Minibinder design against a Bdellovibrio SM-20-related protein

The target is an SM-20-related protein from Bdellovibrio, possibly a single domain of it. Its site is a largely hydrophobic surface where helices lie beside a β-sheet, with loops around the rim.

Target sequence: MNTGIRGDFTLWLEQDTGSDLQKQFLAELEILRQKLNKNFYLGLQRFESHFALYPPGGGYDKHIDNHRGSGARRITFILYLNAHWQKGDGGELSLYSPEDENLLLAQVQPRLGTFVLFRSDLFPHQVEKSHSPRLSLTGWFRNDAS

Starting 77-residue binder: MKIRVFPRKDKGGKPKEKSVPIPNPEKEKDKIEKMSLEDRFKLALRIIQIGIEVAIEILKEYADDDDDFIISLTEED

The two are predicted to dock like this:
Amino acid sequence: MNTGIRGDFTLWLEQDTGSDLQKQFLAELEILRQKLNKNFYLGLQRFESHFALYPPGGGYDKHIDNHRGSGARRITFILYLNAHWQKGDGGELSLYSPEDENLLLAQVQPRLGTFVLFRSDLFPHQVEKSHSPRLSLTGWFRNDAS
Amino acid sequence: MKIRVFPRKDKGGKPKEKSVPIPNPEKEKDKIEKMSLEDRFKLALRIIQIGIEVAIEILKEYADDDDDFIISLTEED
């Protein structure tokens, strides 16, 4: 259980293992990787993903993925799976400006059918405290060979 | 479906936004609430596939100037 600055449980997905549904998701990510490379020349080589479950009271303090030192994670993606998410349940993803970390650009409810995609090393973001269990598939497209 | 794109450099002061109709069973909210996890996941994948194409087209208006972005796809308006 990782509850430090990140109050969630994680379960990593491996390629070519898991249910048919998980394989379908991974196939869509591969298509997305190719489209991003074709249209934006990002050099994305692979991806990694995991389920993240935030229990009630959980959240994730403001941070930047791969902060300082520019890791291999280039693009963050998040797929939300919560069918009954209402205003007041918390759990919003708050995304801030790379140029002013106090400027809120977007606040996204973690409802079923919401998908978010952003540059991993540029946008400060946080997960507001949830008042209900909050499920997502979160991951990164990476530009390293392995 | 609402598609919002926030490029890093805000030249107009607001995100680019587009709404796209999706053929869906969701004209009844109740049906979404009764979907199994598998069905919910399949709906989400269809939304991603359609929405990403539109989001990429929006981002191409910013191509070469600014490849930094946030894309948000939301099933509801």

The binder lays its second helix across the site and pairs its third strand with the target's sheet. All structures and outcomes here are computed, and none has been tested experimentally. Each step makes replacements in the working design, the best so far, and is compared with it.

1. Incorporating F6V/A44S/F69Y/I70E is predicted to reduce affinity sharply. No reliable complex emerges. Beforehand, binder Ile70 sits among target Leu95, Phe118 and Phe123, and binder Phe69 against target Ile75 and Leu117. Burying a glutamate's charge there is probably costly, though the other replacements may contribute.

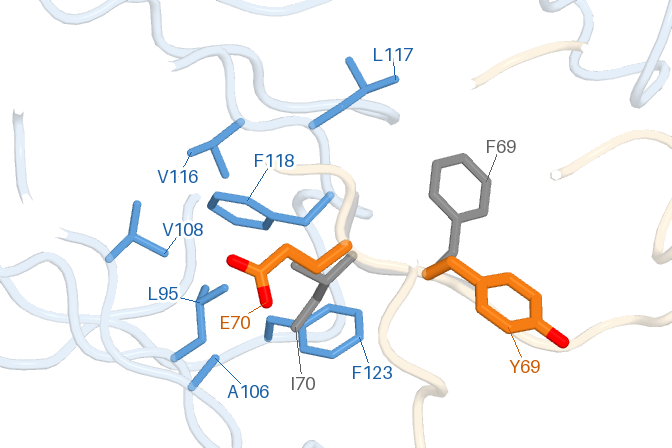
I70E and F69Y near target Leu95, Leu117, Phe118 and Phe123, with old side chains gray, new ones orange and target residues blue. In every panel, a dashed line is a polar contact in that particular model; some don't hold up in repeat predictions, and the text doesn't count them.

2. R4S/L45K/I48V/K60P on the binder: predicted binding is far down, again without a dependable pose. Binder Leu45 and Ile48 originally cover target Phe25 and Phe115, respectively. Lysine brings charge to this surface and valine fills less of it, while proline may distort the helix where binder Lys60 hydrogen-bonds to target Asn39.

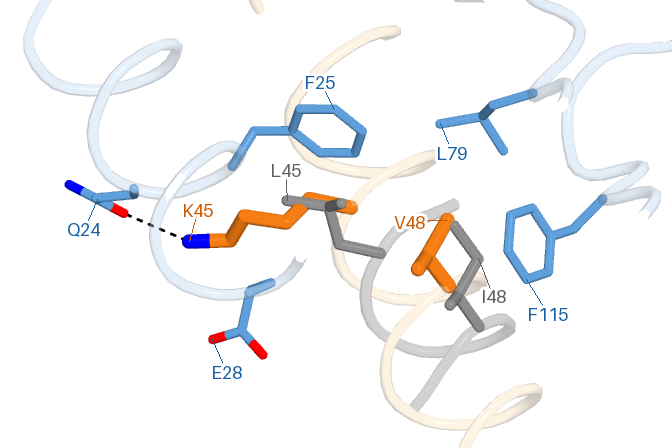
L45K and I48V with target Gln24, Phe25, Glu28, Leu79 and Phe115.

3. For I52V/L59H/L73F/E76R, predicted binding is steady, and the starting design stays. Binder Val52 still reaches target Leu32 and Phe115, and binder His59 still meets target Phe40. Binder Phe73 trades the backbone bond and packing with target Phe115 for contact with Ala106, Val108 and Val116. Binder Arg76 gains hydrogen bonds to the target backbone but approaches the like charge of target Arg111. Gains and losses may cancel.

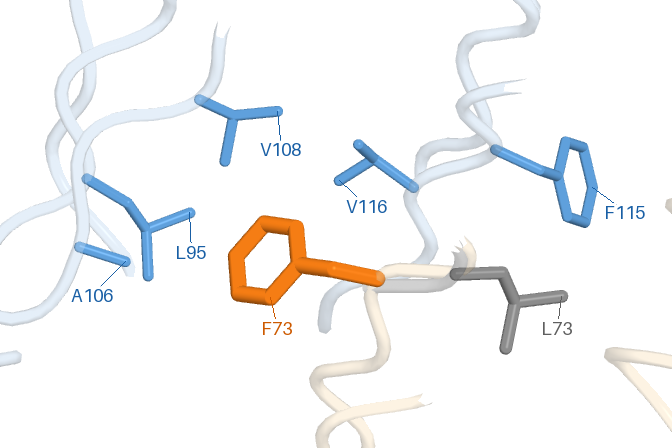
L73F with target Ala106, Val108, Phe115 and Val116.

4. Incorporating F6M/F41A is expected to reduce affinity greatly. The model cannot place the binder with confidence. Binder Phe41 fills a hydrophobic pocket of target Leu21, Phe25, Leu79 and Leu137, which alanine would leave mostly empty. That is the likelier cause, although binder Phe6, against target Ala106, changes too.

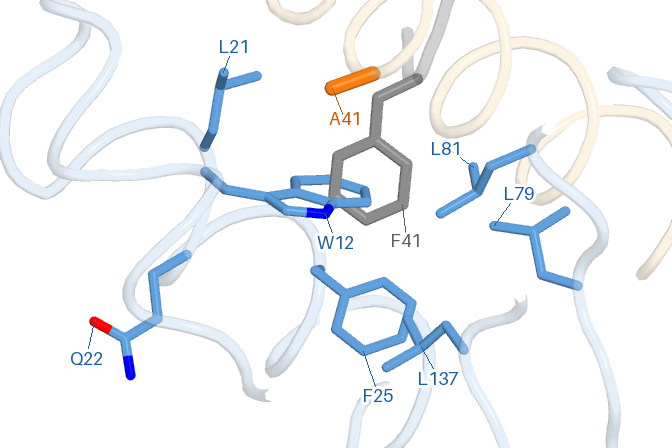
F41A with target Leu21, Phe25, Leu79 and Leu137.

5. Q49M/L73Y/T74K/E76R on the binder: modelled binding falls steeply, and no trustworthy pose remains. Of the original residues, only Leu73 makes substantial contact, with target Phe115. Step 3 accepts Phe73 together with Arg76, so suspicion falls on tyrosine's added hydroxyl, the long, charged Lys74 or Met49.

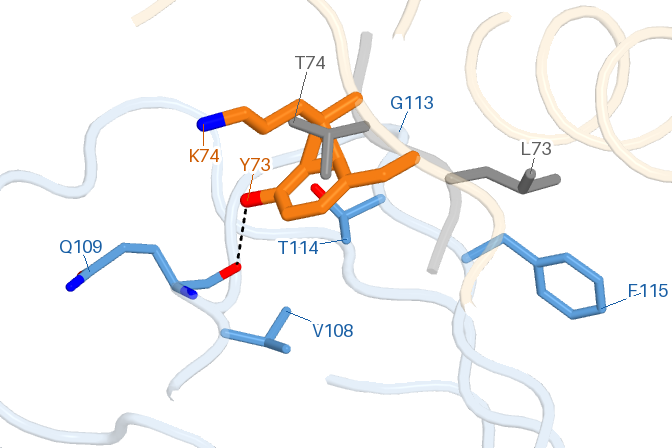
L73Y and T74K with target Val108, Gly113, Thr114 and Phe115.

6. For D67P/T74S, predicted binding is much higher, and this becomes the working design. Binder residue 67 exchanges a salt bridge with target Arg119 for a backbone hydrogen bond to it and packing against target Phe40. Nearby, binder Asp65 gains a backbone bond with target Tyr41, and binder Asp66 a salt bridge with target Arg74. Binder Ser74, like the threonine, only grazes the target. A better-seated loop may explain the gain, but neither replacement is tested alone.

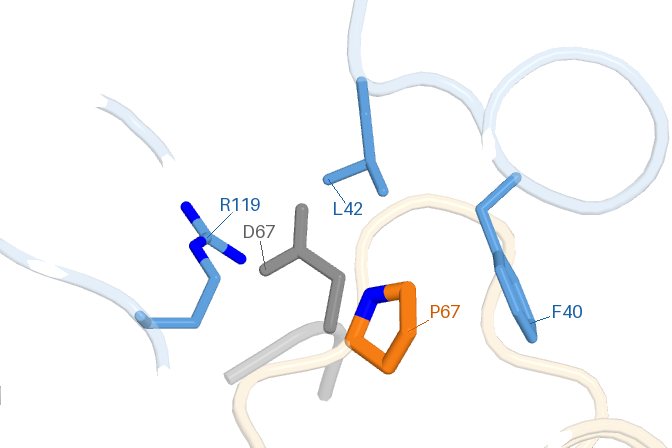
D67P with target Phe40, Leu42 and Arg119.

7. Incorporating A44V/L45K/I48S/D65T is predicted to weaken binding greatly. Binder Val44 gains contact with target Leu79, but binder Lys45 loses target Gln24, Ser48 loses target Phe25, and Thr65 lets go of target Tyr41. As in step 2, charge at 45 accompanies a smaller side chain at 48, suggesting that this helix face needs hydrophobic bulk there.

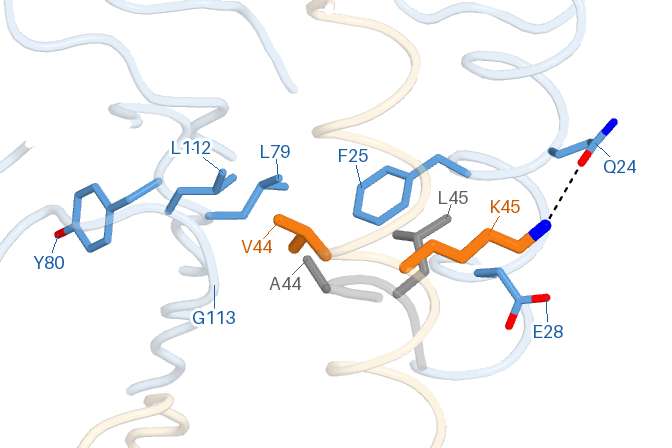
L45K and A44V with target Gln24, Phe25, Glu28 and Leu79.

8. R8P/D66S on the binder: predicted binding is flat, so neither is kept. Binder residue 8 has no lasting contact either way. Binder Ser66 gives up salt bridges with target Arg74 and Arg119, but hydrogen-bonds with Tyr41 and Arg119, which may compensate.

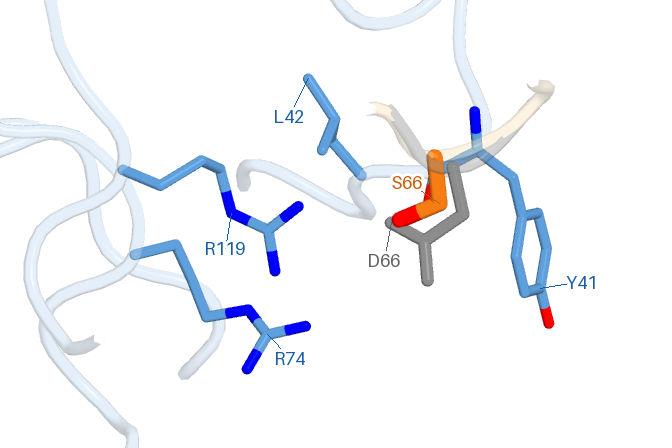
D66S with target Tyr41, Leu42, Arg74 and Arg119.

9. For P7N/A44G/E53D/E75L, predicted binding is higher, and all four join the working design. Binder Asp53 retains the salt bridge with target Lys35, and binder Leu75 lies against target Gly113 as the glutamate did, without its charge. Binder Asn7 and Gly44 make little or no contact. Elsewhere, binder Arg8 now rests on target Pro98 and Phe123, and binder Glu33 gains a backbone hydrogen bond to target His84, while some other contacts fade. No single replacement can take the credit.

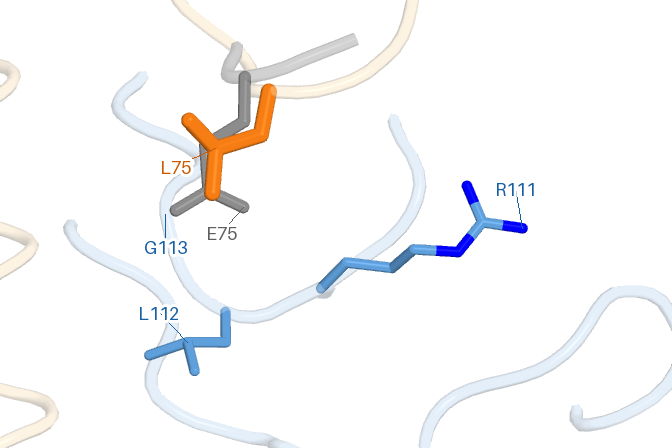
E75L with target Arg111, Leu112 and Gly113.

10. Incorporating I32P/K34E is not expected to alter affinity, and the working design stands. Binder residue 32 leaves target Leu112, binder Glu33 loses target His84, and binder Glu34 only brushes that histidine. These contacts from the first helix appear dispensable.

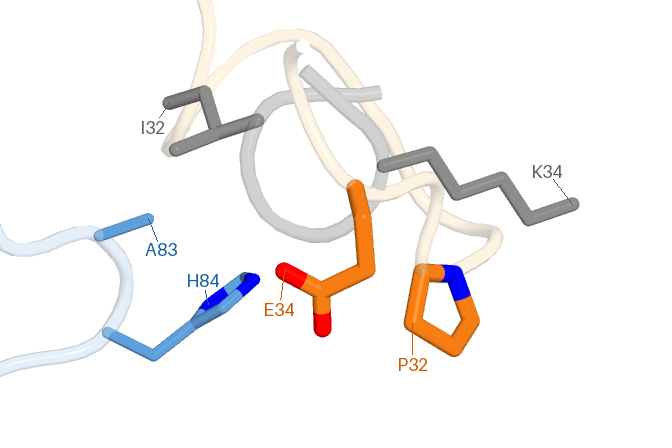
I32P and K34E near target Ala83 and His84, with the old binder overlaid on the new pose.

11. F41I/S72T on the binder: computed binding is level, and the pair is dropped. Binder Ile41 keeps target Leu21 and Leu137 and reaches Phe51 in place of Phe25 and Leu79. Binder residue 72 stays marginal. Unlike the alanine of step 4, isoleucine seems large enough for the pocket.

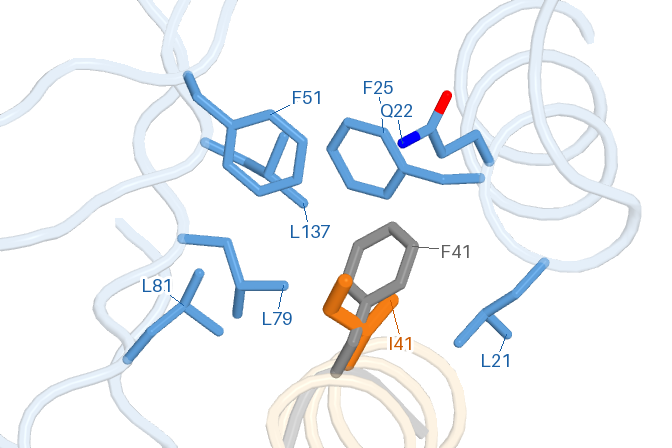
F41I with target Leu21, Phe25, Phe51, Leu79 and Leu137.

12. For E38Q/L45F/L59R/L73Q, predicted binding is far lower. The contacts explain little: binder Gln38, Arg59 and Gln73 keep their partners, and the latter two add hydrogen bonds. Binder Phe45 loses target Gln24, as lysine did. The ring may fit poorly, or polar groups beside target Phe40 and Phe115 may cost more than their bonds return.

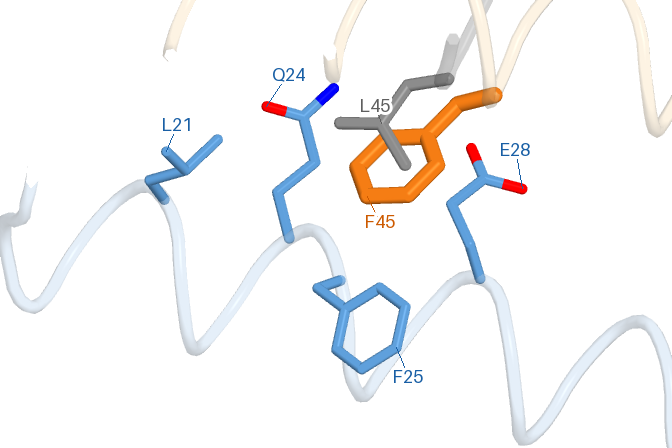
L45F with target Leu21, Gln24, Phe25 and Glu28.

13. Incorporating F41I/D66S is predicted to leave affinity unchanged, so neither carries forward. Binder Ile41 repeats its shift toward target Phe51, and binder residue 66 is by now only loosely in contact as either aspartate or serine. This supports the tolerance seen in steps 8 and 11.

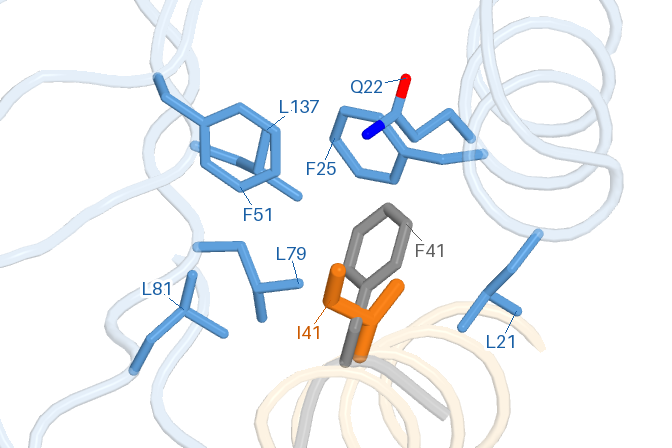
F41I among target Leu21, Phe25, Phe51 and Leu137.

14. K60R/D68A/I70T/I71M on the binder: predicted binding is flat, and the working design remains. Binder Arg60 preserves the hydrogen bond to target Asn39, and binder Met71 the backbone pairing and packing with target Leu117. Binder Ala68 loses the salt bridge with target Arg119 but touches Phe123. Binder Thr70 keeps isoleucine's partners, so a neutral, branched side chain seems acceptable where step 1 places a charge.

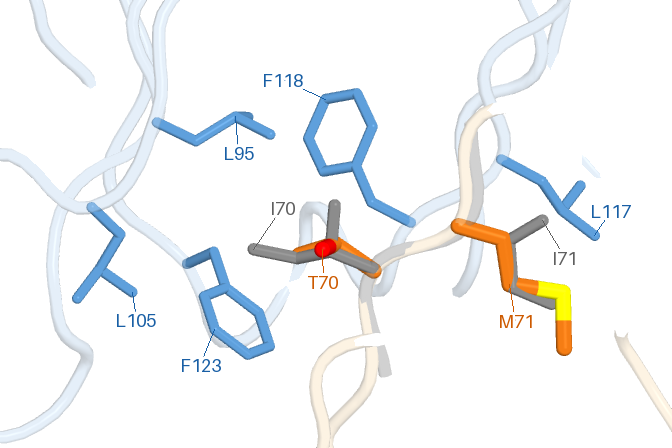
I70T and I71M with target Leu95, Leu117, Phe118 and Phe123.

15. For D65N/P67T/F69E/I71A, modelled binding is much lower. Binder residues 69 and 71 lose their packing on target Leu117 and their backbone bonds to target Arg119 and Leu117, respectively. Binder Asn65 leaves target Tyr41, and Thr67 scarcely reaches target Phe40. Loop and strand loosen together, suggesting that backbone pairing depends on hydrophobic side chains to hold it in place.

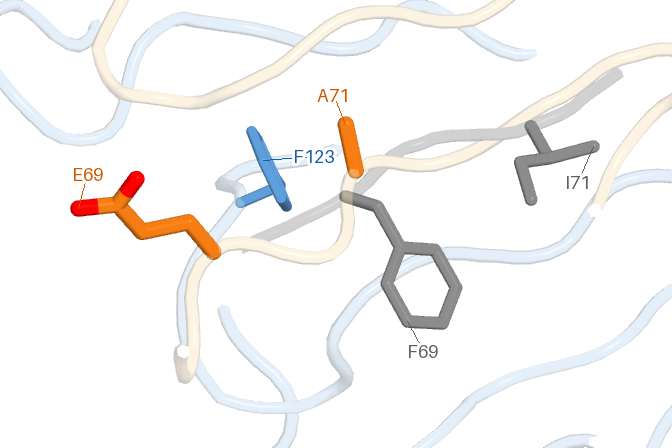
F69E and I71A near target Phe123, with the old binder overlaid on the new pose.

16. Incorporating P21I/I32V/F41L/P67D is not expected to change affinity, and none is retained. Binder residue 21 stays off the interface, and Val32 moves from target Leu112 to Ala83. Binder Leu41 occupies the pocket against target Leu21, Phe51 and Leu81. The restored binder Asp67 keeps the Phe40 packing and Arg119 backbone bond on the target, so the loop arrangement of step 6 apparently does not require proline here.

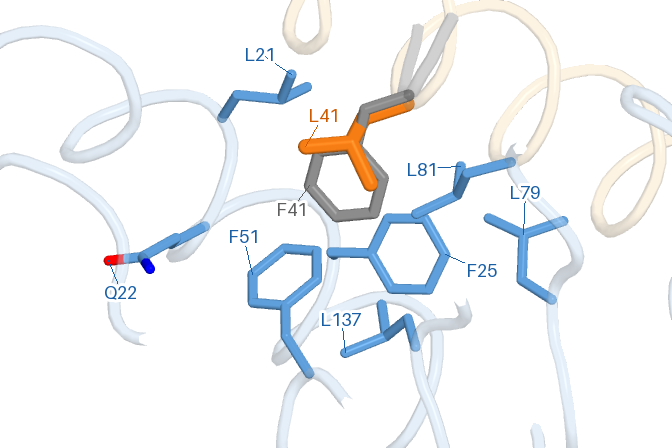
F41L with target Leu21, Phe25, Phe51 and Leu81.

17. E33A/K42A/K60E/D65G on the binder: predicted binding holds steady, leaving the working design as it is. Binder Ala33 and Ala42 still touch target His84 and Leu21, respectively. Hydrogen bonds to target His84, Asn39 and Tyr41 disappear, while binder Phe69 gains contact with target Phe40. These rim bonds seem to matter less than the hydrophobic center.

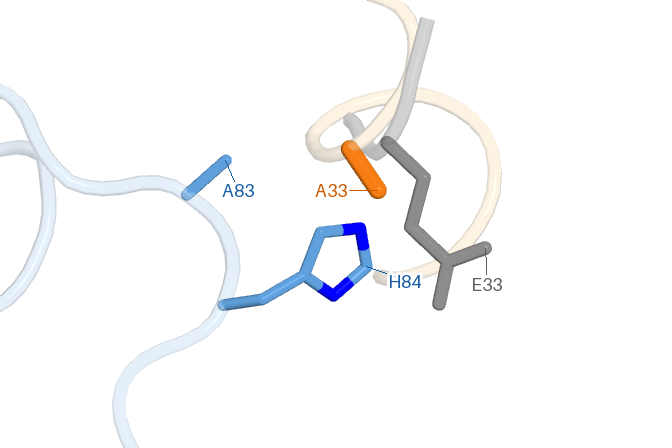
E33A with target Ala83 and His84.

The best design comes from step 9 and combines D67P/T74S with P7N/A44G/E53D/E75L. Its modelled interface is confident, and it is predicted to bind far better than the start.

Final sequence: MKIRVFNRKDKGGKPKEKSVPIPNPEKEKDKIEKMSLEDRFKLGLRIIQIGIDVAIEILKEYADDDPDFIISLSLED

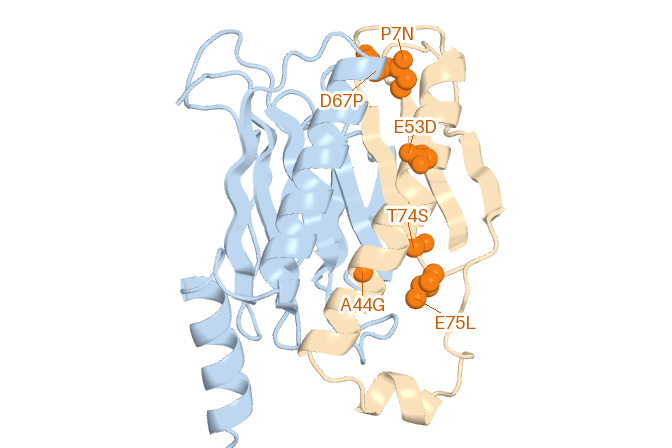
The whole final complex, with the target pale blue, the binder pale orange and side chains that differ from the start as orange spheres.

The predictions favor a hydrophobic helix face beside a paired strand, though the grouped replacements make each position's role an inference. On the helix, binder position 41 needs a large nonpolar side chain (Phe, Ile or Leu) for the pocket at target Leu21. Leu45 and Ile48 are best kept over target Phe25 and Phe115, with Ile or Val at 52 and Gly or Ala at 44.

On the strand, the predictions favor binder Phe69, uncharged Ile or Thr at 70, Ile or Met at 71, and Leu or Phe at 73, along target residues 115 to 119. The preceding loop does well seated against target Phe40 and Arg119. Binder positions 32 to 34, 42, 60, 66 and 68 allow more variety. Avoid alanine at 41 or 71, charge at 45, 69 or 70, and proline within the second helix, and do not expect extra hydrogen bonds to make up for poorer hydrophobic packing.